# Nanobody variants against a Par3/HAL N-terminal domain-containing protein

The target was a Par3/HAL N-terminal domain-containing protein from Oomycota.

Target sequence: MDKAKAGPREDNMKIMVHVLDKTIVVSCGTGSQRMQWLGHVGIARYDEEHLQGWLQLGKPAKITSSAGVPFQANDVICEVLQDKDHVYVEPTRQP

Starting nanobody, numbered sequentially along the chain: EVQLVESGGGVVQPGGSLRLSCAASGFTYDDDFEYWYRQAAGIERELIATITPDGITGYVDSVKGRFTISRDNSENTMYLQMNSLRAEDTGLYYCARDNDYVWGLDYWGQGTLVTVSS

Co-folded model of the target and the binder:
């Protein structure tokens, strides 16, 4: 463990955000943002052209882990996730 | 404890302009997404505009190019500038903010009435 200079650092955190049929890779830096923010980013970027996915999908209603365990809206990303973890966003609206 | 208070509604002729304000107080976080909704009689509330904490805005097609959402962080106040108003813009206008703790739930203001009539 010991090779931290040029490789992945704790300030280069990326999360695999699943929104319906798409997986959006979100760069979170140190991960100091809240889970609610992550859900909003995923939904916005579901619309690849205009980044306004909220028009179709609304906002995040739930985020769960790969095991189906729900997160709280105010959970801090770096406290509940690790780099390259997968989360699953349920929007308030369906297409 | 938390409050959202809309103001600036009124009666205006078609083609006119109004500026709505939404003053927020009592919130724990300053990085919530913020929204404007409107509600015409007999219809469900419609999301019409949103602004992210980073200042990225989004609009539904029916208001795009006519309405502008903005935020003054120093006053914790959000605005909706409404230009080229039409009769179909008549309704109650609500500001809203994400609930910090409950997914999908919003804090809401009381609404301010906008009437566009000739």
């Amino acid at each position: 463990m010991d090779k931290a200079k040029a490789g992945p650092r704790e300030d280069n955190m990326k999360i695999m955000v699943h929104v319906l049929d798409k997986t959006i890779v979100v760069s979170c830096g140190t991960g100091s943002q809240r889970m609610q923010w992550l859900g909003h980013v995923g939904i916005a970027r579901y619309d690849e052209e205009h980044l306004q996915g909220w028009l179709q999908l609304g906002k995040p209603a739930k985020i769960t882990s790969s095991a189906g365990v729900p997160f709280q809206a105010n959970d801090v990303i770096c406290e509940v996730l690790q780099d390259k973890d997968h989360v699953y966003v349920e929007p308030t609206r369906q297409p | 404890e938390v409050q959202l208070v809309e103001s600036g509604g009124g009666v205006v002729q078609p083609g006119g302009s109004l500026r709505l304000s939404c003053a927020a107080s009592g919130f724990t976080y300053d990085d919530d997404f913020e929204y404007w909704y409107r509600q015409a009689a007999g219809i469900e509330r419609e999301l019409i505009a949103t602004i992210t904490p980073d200042g990225i805005t989004g609009y539904v097609d029916s208001v795009k190019g006519r309405f502008t959402i903005s935020r003054d962080n120093s006053e914790n106040t959000m605005y909706l500038q409404m230009n080229s108003l039409r009769a179909e813009d008549t309704g109650l206008y609500y500001c809203a903010r994400d609930n910090d703790y409950v997914w999908g739930l919003d804090y809401w203001g009381q609404g301010t009435l906008v009437t566009v009539s000739s």

All structures and binding changes described here were predicted computationally, and none was confirmed by measurement.

## CDR3 near target Arg34 and Lys59

The first step, threonine in place of binder Asp100, left predicted binding about the same. The aspartate had formed a salt bridge with target Arg34, whereas threonine only grazed target Gln36, Ala73 and Asn74. That bridge therefore seemed to add little, and the starting design remained the template for the next swap.

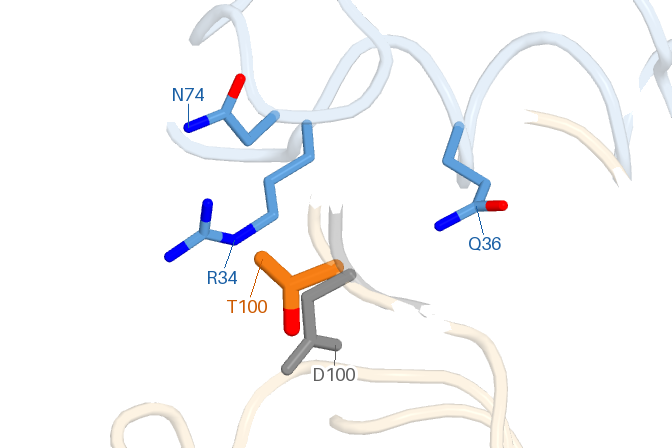
Threonine (orange) in place of binder Asp100 (gray), with target Arg34, Gln36 and Asn74 in blue. Each close-up shows one of several predicted models, with close polar atoms joined by dashes; a bond that most other predictions lack is treated as absent in the text.

Serine in place of binder Leu105 gave a predicted gain and was carried forward. Both side chains made only glancing contact with target Lys59, so the contacts did not explain the advantage of the small, polar residue.

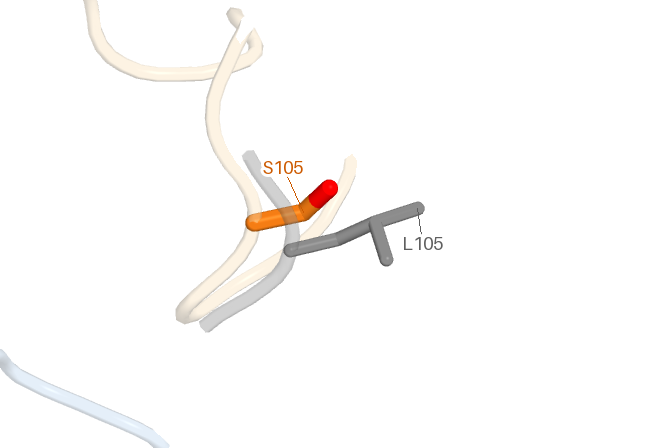
Serine in place of binder Leu105, with no target residue close enough to draw.

## The loops around target Arg34, Trp37, His40 and Asn74

Glutamine in place of Tyr29, in the binder's CDR1, was disfavored by the calculation. Either residue rested against target Arg34, but an aromatic ring may offer the flat, charged end of arginine a better surface than a flexible amide does. Tyrosine stayed.

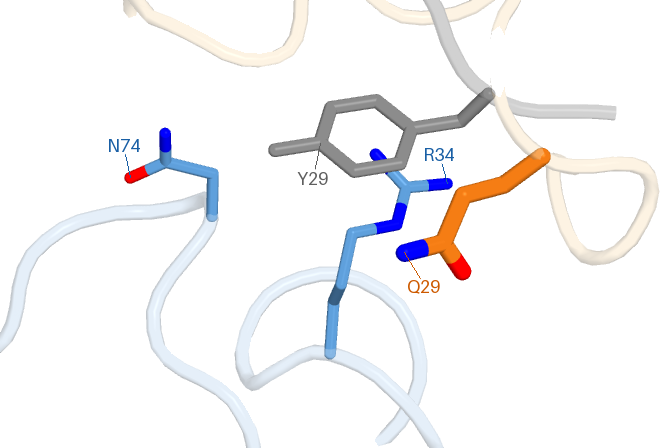
Glutamine in place of binder Tyr29, with target Arg34 and Asn74.

In CDR2, isoleucine in place of Asp54 produced a predicted loss and was dropped. The aspartate had brushed target Trp37, while isoleucine found no lasting partner, and binder Phe33 also lost its packing against that tryptophan. The added hydrophobic surface apparently went unused.

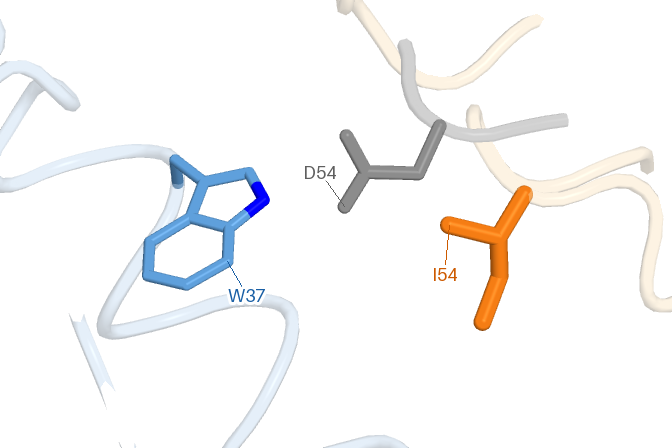
Isoleucine in place of binder Asp54, with target Trp37.

With aspartate in place of Tyr35 in CDR1, the nanobody was predicted to bind more weakly. A hydrogen bond to target His40 gave way to a salt bridge with target Lys59, and binder Val60 came away from target Trp54. The new charge pair seemed too little compensation, and the template was unchanged.

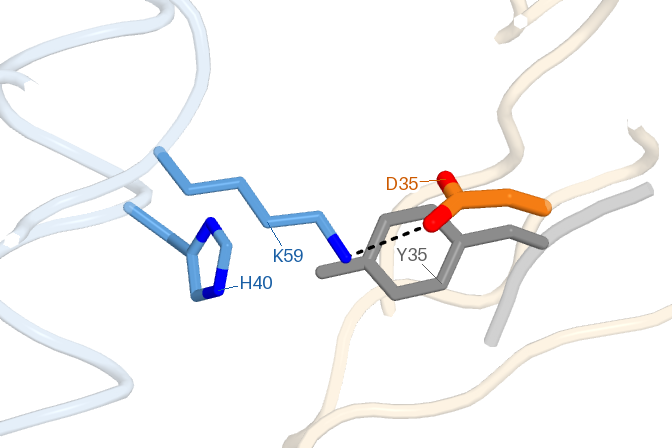
Aspartate in place of binder Tyr35, with target His40 and Lys59.

Leucine in place of the same Tyr35 also had a negative predicted effect. It could not hydrogen-bond to target His40 and made no stable contact of its own. Binder Phe33 shifted from target Trp37 to Trp54, which lost its contact with binder Val60. Hydrophobicity alone appeared unable to replace the tyrosine.

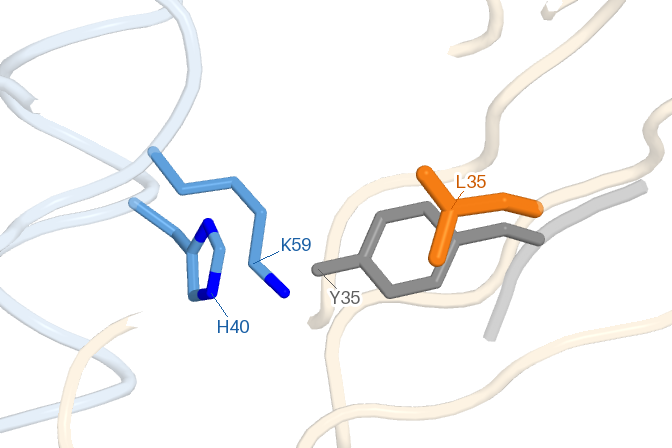
Leucine in place of binder Tyr35, with target His40 and Lys59.

The next step put aspartate in place of Tyr101 in CDR3, for a predicted loss. Ring packing against target Asn74 became a hydrogen bond. Binder Asp100 gained packing against target Arg34, but binder Asn99 lost its backbone hydrogen bond to target Gln36, suggesting a less favorable loop position. The swap was not kept.

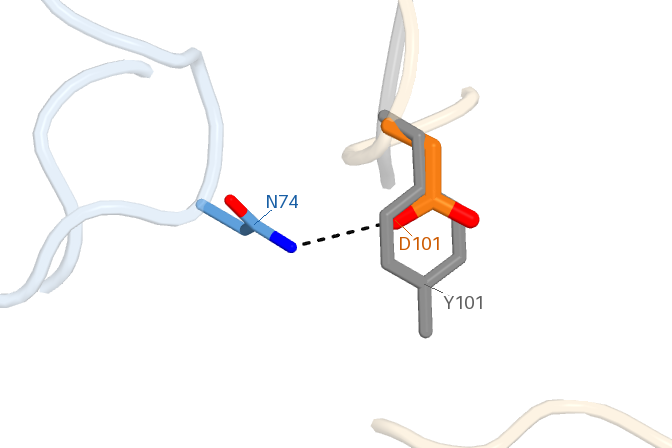
Aspartate in place of binder Tyr101, with target Asn74.

Glutamate in place of binder Tyr35 was disfavored too. Like aspartate, it traded the hydrogen bond to target His40 for a salt bridge with target Lys59, and here binder Phe33 left target Trp37. Every replacement for Tyr35 disturbed packing elsewhere, so its ring may have helped position nearby side chains.

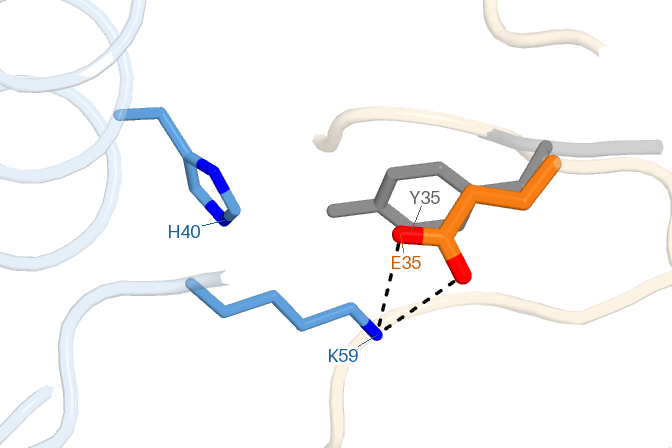
Glutamate in place of binder Tyr35, with target His40 and Lys59.

For glutamate in place of binder Tyr29, the predicted effect was negative. It still lay against target Arg34 and added a salt bridge to it, while binder Lys64 gained a hydrogen bond to target Gln52. These contacts did not account for the loss, although the glutamine result likewise suggested that the ring mattered. The template kept tyrosine.

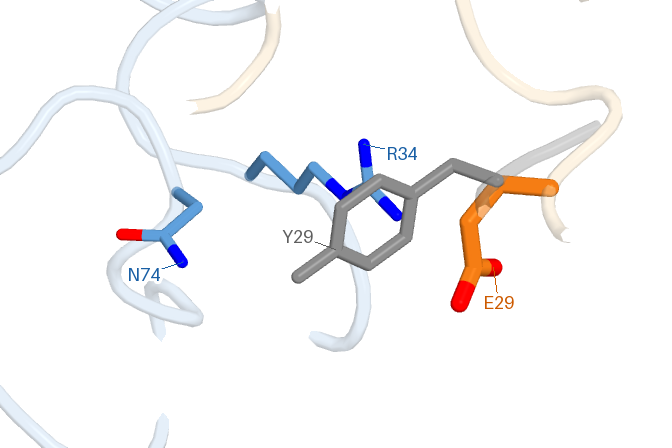
Glutamate in place of binder Tyr29, with target Arg34 and Asn74.

Serine in place of Asn99 in CDR3 brought a predicted loss and was set aside. The backbone hydrogen bond to target Gln36 survived, leaving no visible reason at the interface for the preference for asparagine.

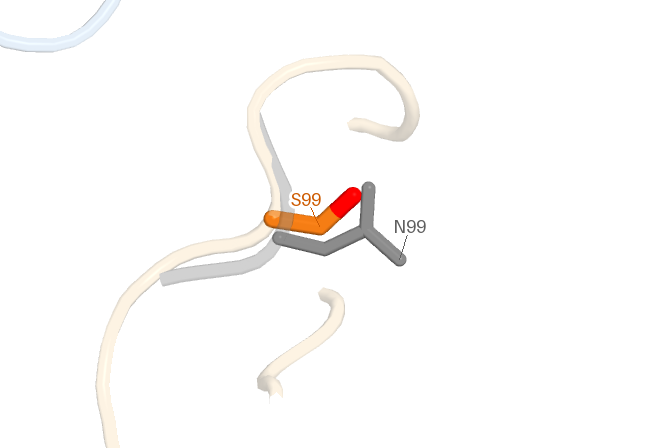
Serine in place of binder Asn99, with no target residue near enough to show.

## CDR2 against target Trp54

Valine in place of binder Thr50 was about neutral in the calculation and was not adopted. These similarly shaped side chains both leaned on target Trp54, so the hydroxyl seemed dispensable. Binder Phe33 and Val60 lost their respective contacts with target Trp37 and Trp54 at no evident cost.

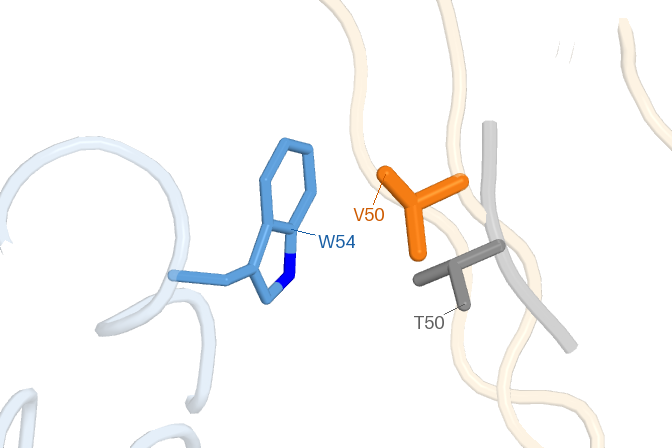
Valine in place of binder Thr50, with target Trp54.

## CDR3 and CDR1 along target Arg34 to His40 and at Asn74

Proline in place of binder Asp100 was favored by the calculation and joined Ser105 in the template. The salt bridge to target Arg34 was replaced by a hydrogen bond between the backbones of Pro100 and target Asn74, while binder Pro53 lost its packing against target Trp37. Since threonine had removed the same charge without benefit, proline's restriction of the loop backbone was a plausible cause.

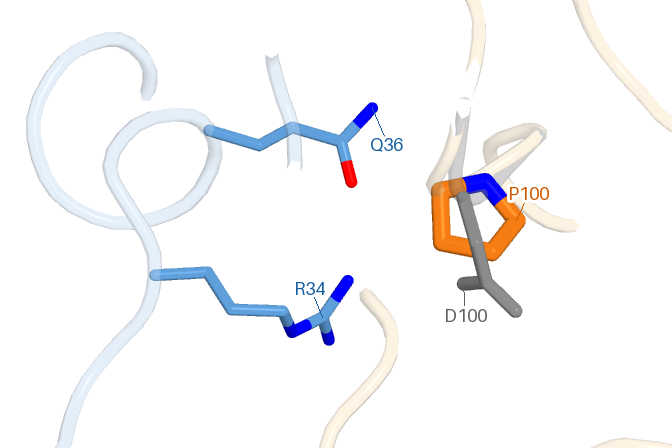
Proline in place of binder Asp100, with target Arg34 and Gln36.

With alanine in place of Phe33 in CDR1, the nanobody was predicted to bind more tightly, and this became the template. Phenylalanine had contacted target Trp37 and His40, whereas alanine reached only His40. However, binder Pro53 now settled against both, and binder Asp54 against Trp37, as though removing the ring let CDR2 approach the helix. In exchange, binder Asp31 lost a backbone hydrogen bond to target Arg34, and binder Tyr35 lost its hydrogen bond to target His40 and its packing against Lys59.

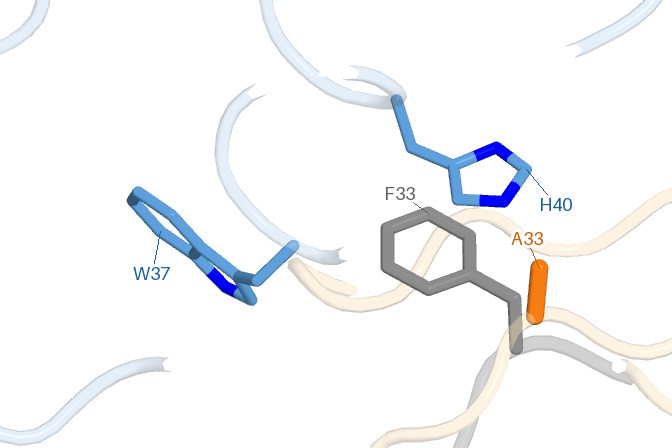
Alanine in place of binder Phe33, with target Trp37 and His40.

Lysine in place of Asp31 in CDR1 caused a large predicted loss and was discarded. The salt bridge to target Arg34 vanished, and lysine merely skimmed target Trp37. Neighboring binder Asp32 lost its own bridge to Arg34, consistent with a positive charge repelling the arginine from this acidic patch.

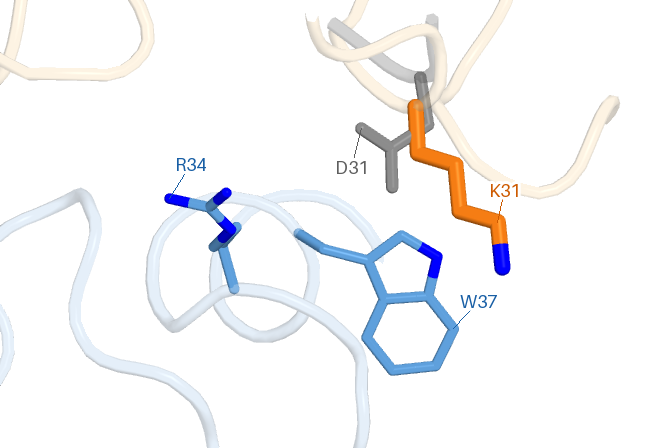
Lysine in place of binder Asp31, with target Arg34 and Trp37.

Aspartate in place of binder Pro100, a return to the starting residue, was strongly disfavored. In this template proline only lightly touched target Arg34, Gln36, Ala73 and Asn74. Aspartate restored the Arg34 salt bridge and binder Tyr35 regained contact with target Lys59, but binder Asp98 lost its bridge to that lysine. Proline stayed, its value probably lying more in loop shape than in direct contact.

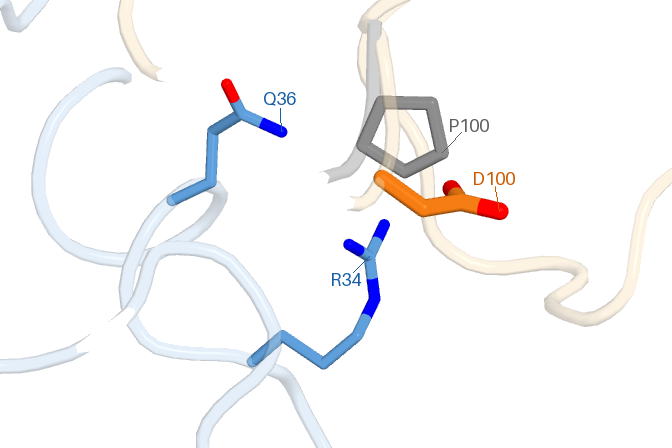
Aspartate in place of binder Pro100, with target Arg34 and Gln36.

Aspartate in place of binder Tyr101, tried now on the newer template, again gave a predicted loss. Packing against target Asn74 once more became a hydrogen bond, this time without changes elsewhere. That pointed to the ring's broad contact as useful in itself, and tyrosine was retained.

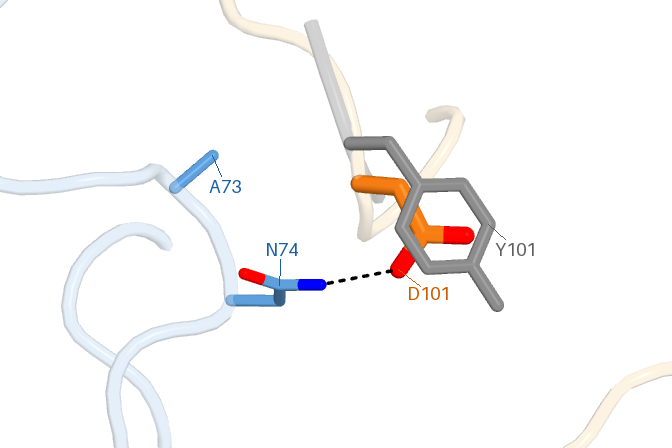
Aspartate in place of binder Tyr101, with target Ala73 and Asn74.

## Contacts with target loop residues Lys59, Leu51 and Arg34

Glycine in place of Ser105 in CDR3 made no appreciable predicted difference, so serine stayed. A marginal contact with target Lys59 became a backbone hydrogen bond, whose benefit may have been offset by glycine's greater flexibility.

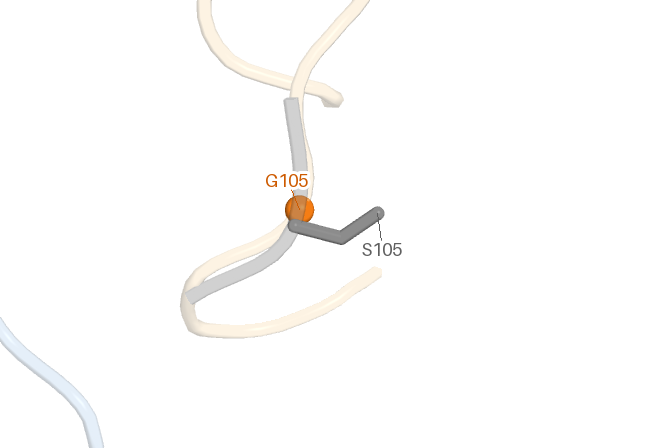
Glycine in place of binder Ser105, with no target residue close enough to draw.

Valine in place of Ile56 in CDR2 left predicted binding essentially level and was not carried forward. Isoleucine had rested on target Leu51, while the shorter valine had no persistent partner. This hydrophobic contact appeared to contribute little.

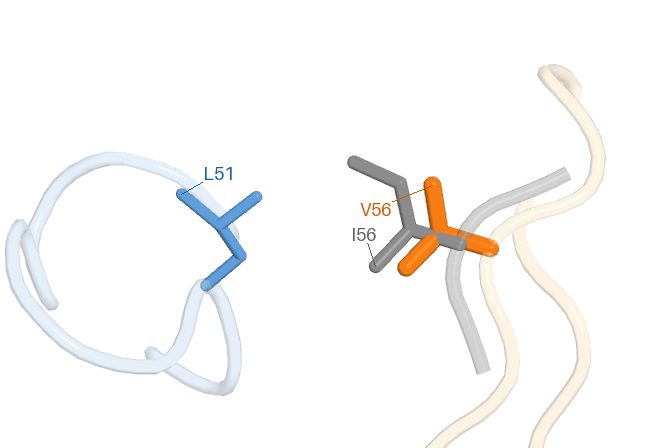
Valine in place of binder Ile56, with target Leu51.

Threonine in place of Asp32 in CDR1 had a strongly negative predicted effect, and the template stood. The neutral side chain gave up the salt bridge to target Arg34 and scarcely reached target Gln36. A backbone hydrogen bond gained between binder Pro100 and target Asn74 evidently did not make up for it.

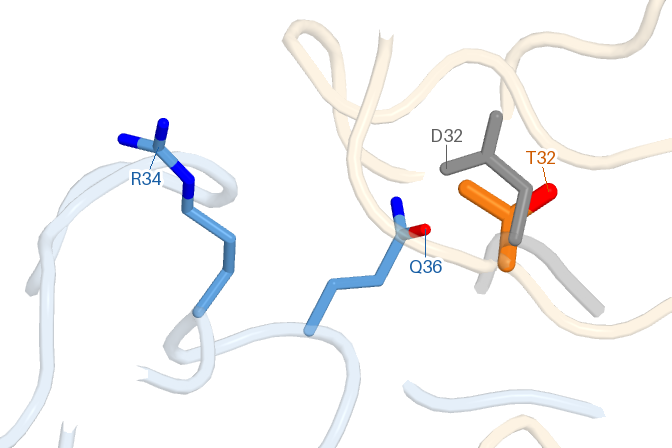
Threonine in place of binder Asp32, with target Arg34 and Gln36.

## The whole interface

The best design carried alanine in place of Phe33, proline in place of Asp100 and serine in place of Leu105. It was predicted to bind far more tightly than the start, and its interface was modelled with confidence.

Its sequence: EVQLVESGGGVVQPGGSLRLSCAASGFTYDDDAEYWYRQAAGIERELIATITPDGITGYVDSVKGRFTISRDNSENTMYLQMNSLRAEDTGLYYCARDNPYVWGSDYWGQGTLVTVSS

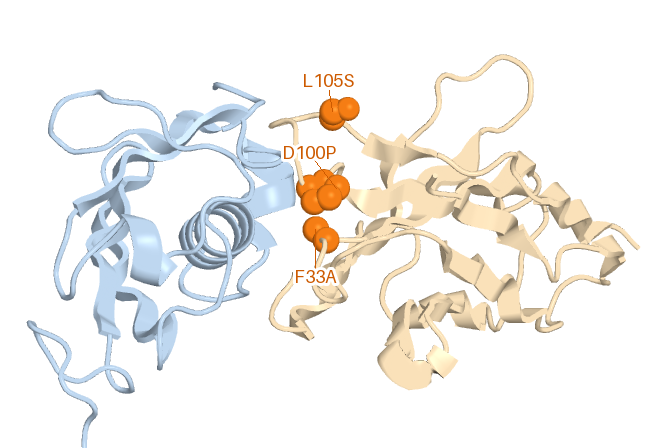
The final complex, with the target in pale blue, the binder in pale orange and the side chains that differ from the start as orange spheres.

Around target Arg34, the predictions favored acidic side chains at binder positions 31 and 32, with tyrosine at 29. In CDR3 they favored asparagine at 99, proline at 100, tyrosine at 101 against target Asn74, and a small residue at 105. Alanine was preferred to phenylalanine at binder position 33, apparently making room for Pro53 and Asp54 at target Trp37. In the best design, Asp54 also contacted target Val41 and formed a salt bridge with target Arg45. Binder positions 50 and 56 tolerated valine.

Binder Trp103 nestled among target Met35, Gln36, Pro60 through Ile63, Gln72 and Ala73, and hydrogen-bonded to the backbone of Phe71. Binder Asp98 and Asp106 paired with target Lys59. This large aromatic residue and these acids looked central in the models, although no step tested them.

The calculations weighed most heavily against lysine at binder position 31, threonine at 32 and a return to aspartate at 100. They also disfavored isoleucine at 54 and every replacement tried for Tyr29, Tyr35 and Tyr101, even those that gained a salt bridge or hydrogen bond, though Tyr35 was tested only while Phe33 was present.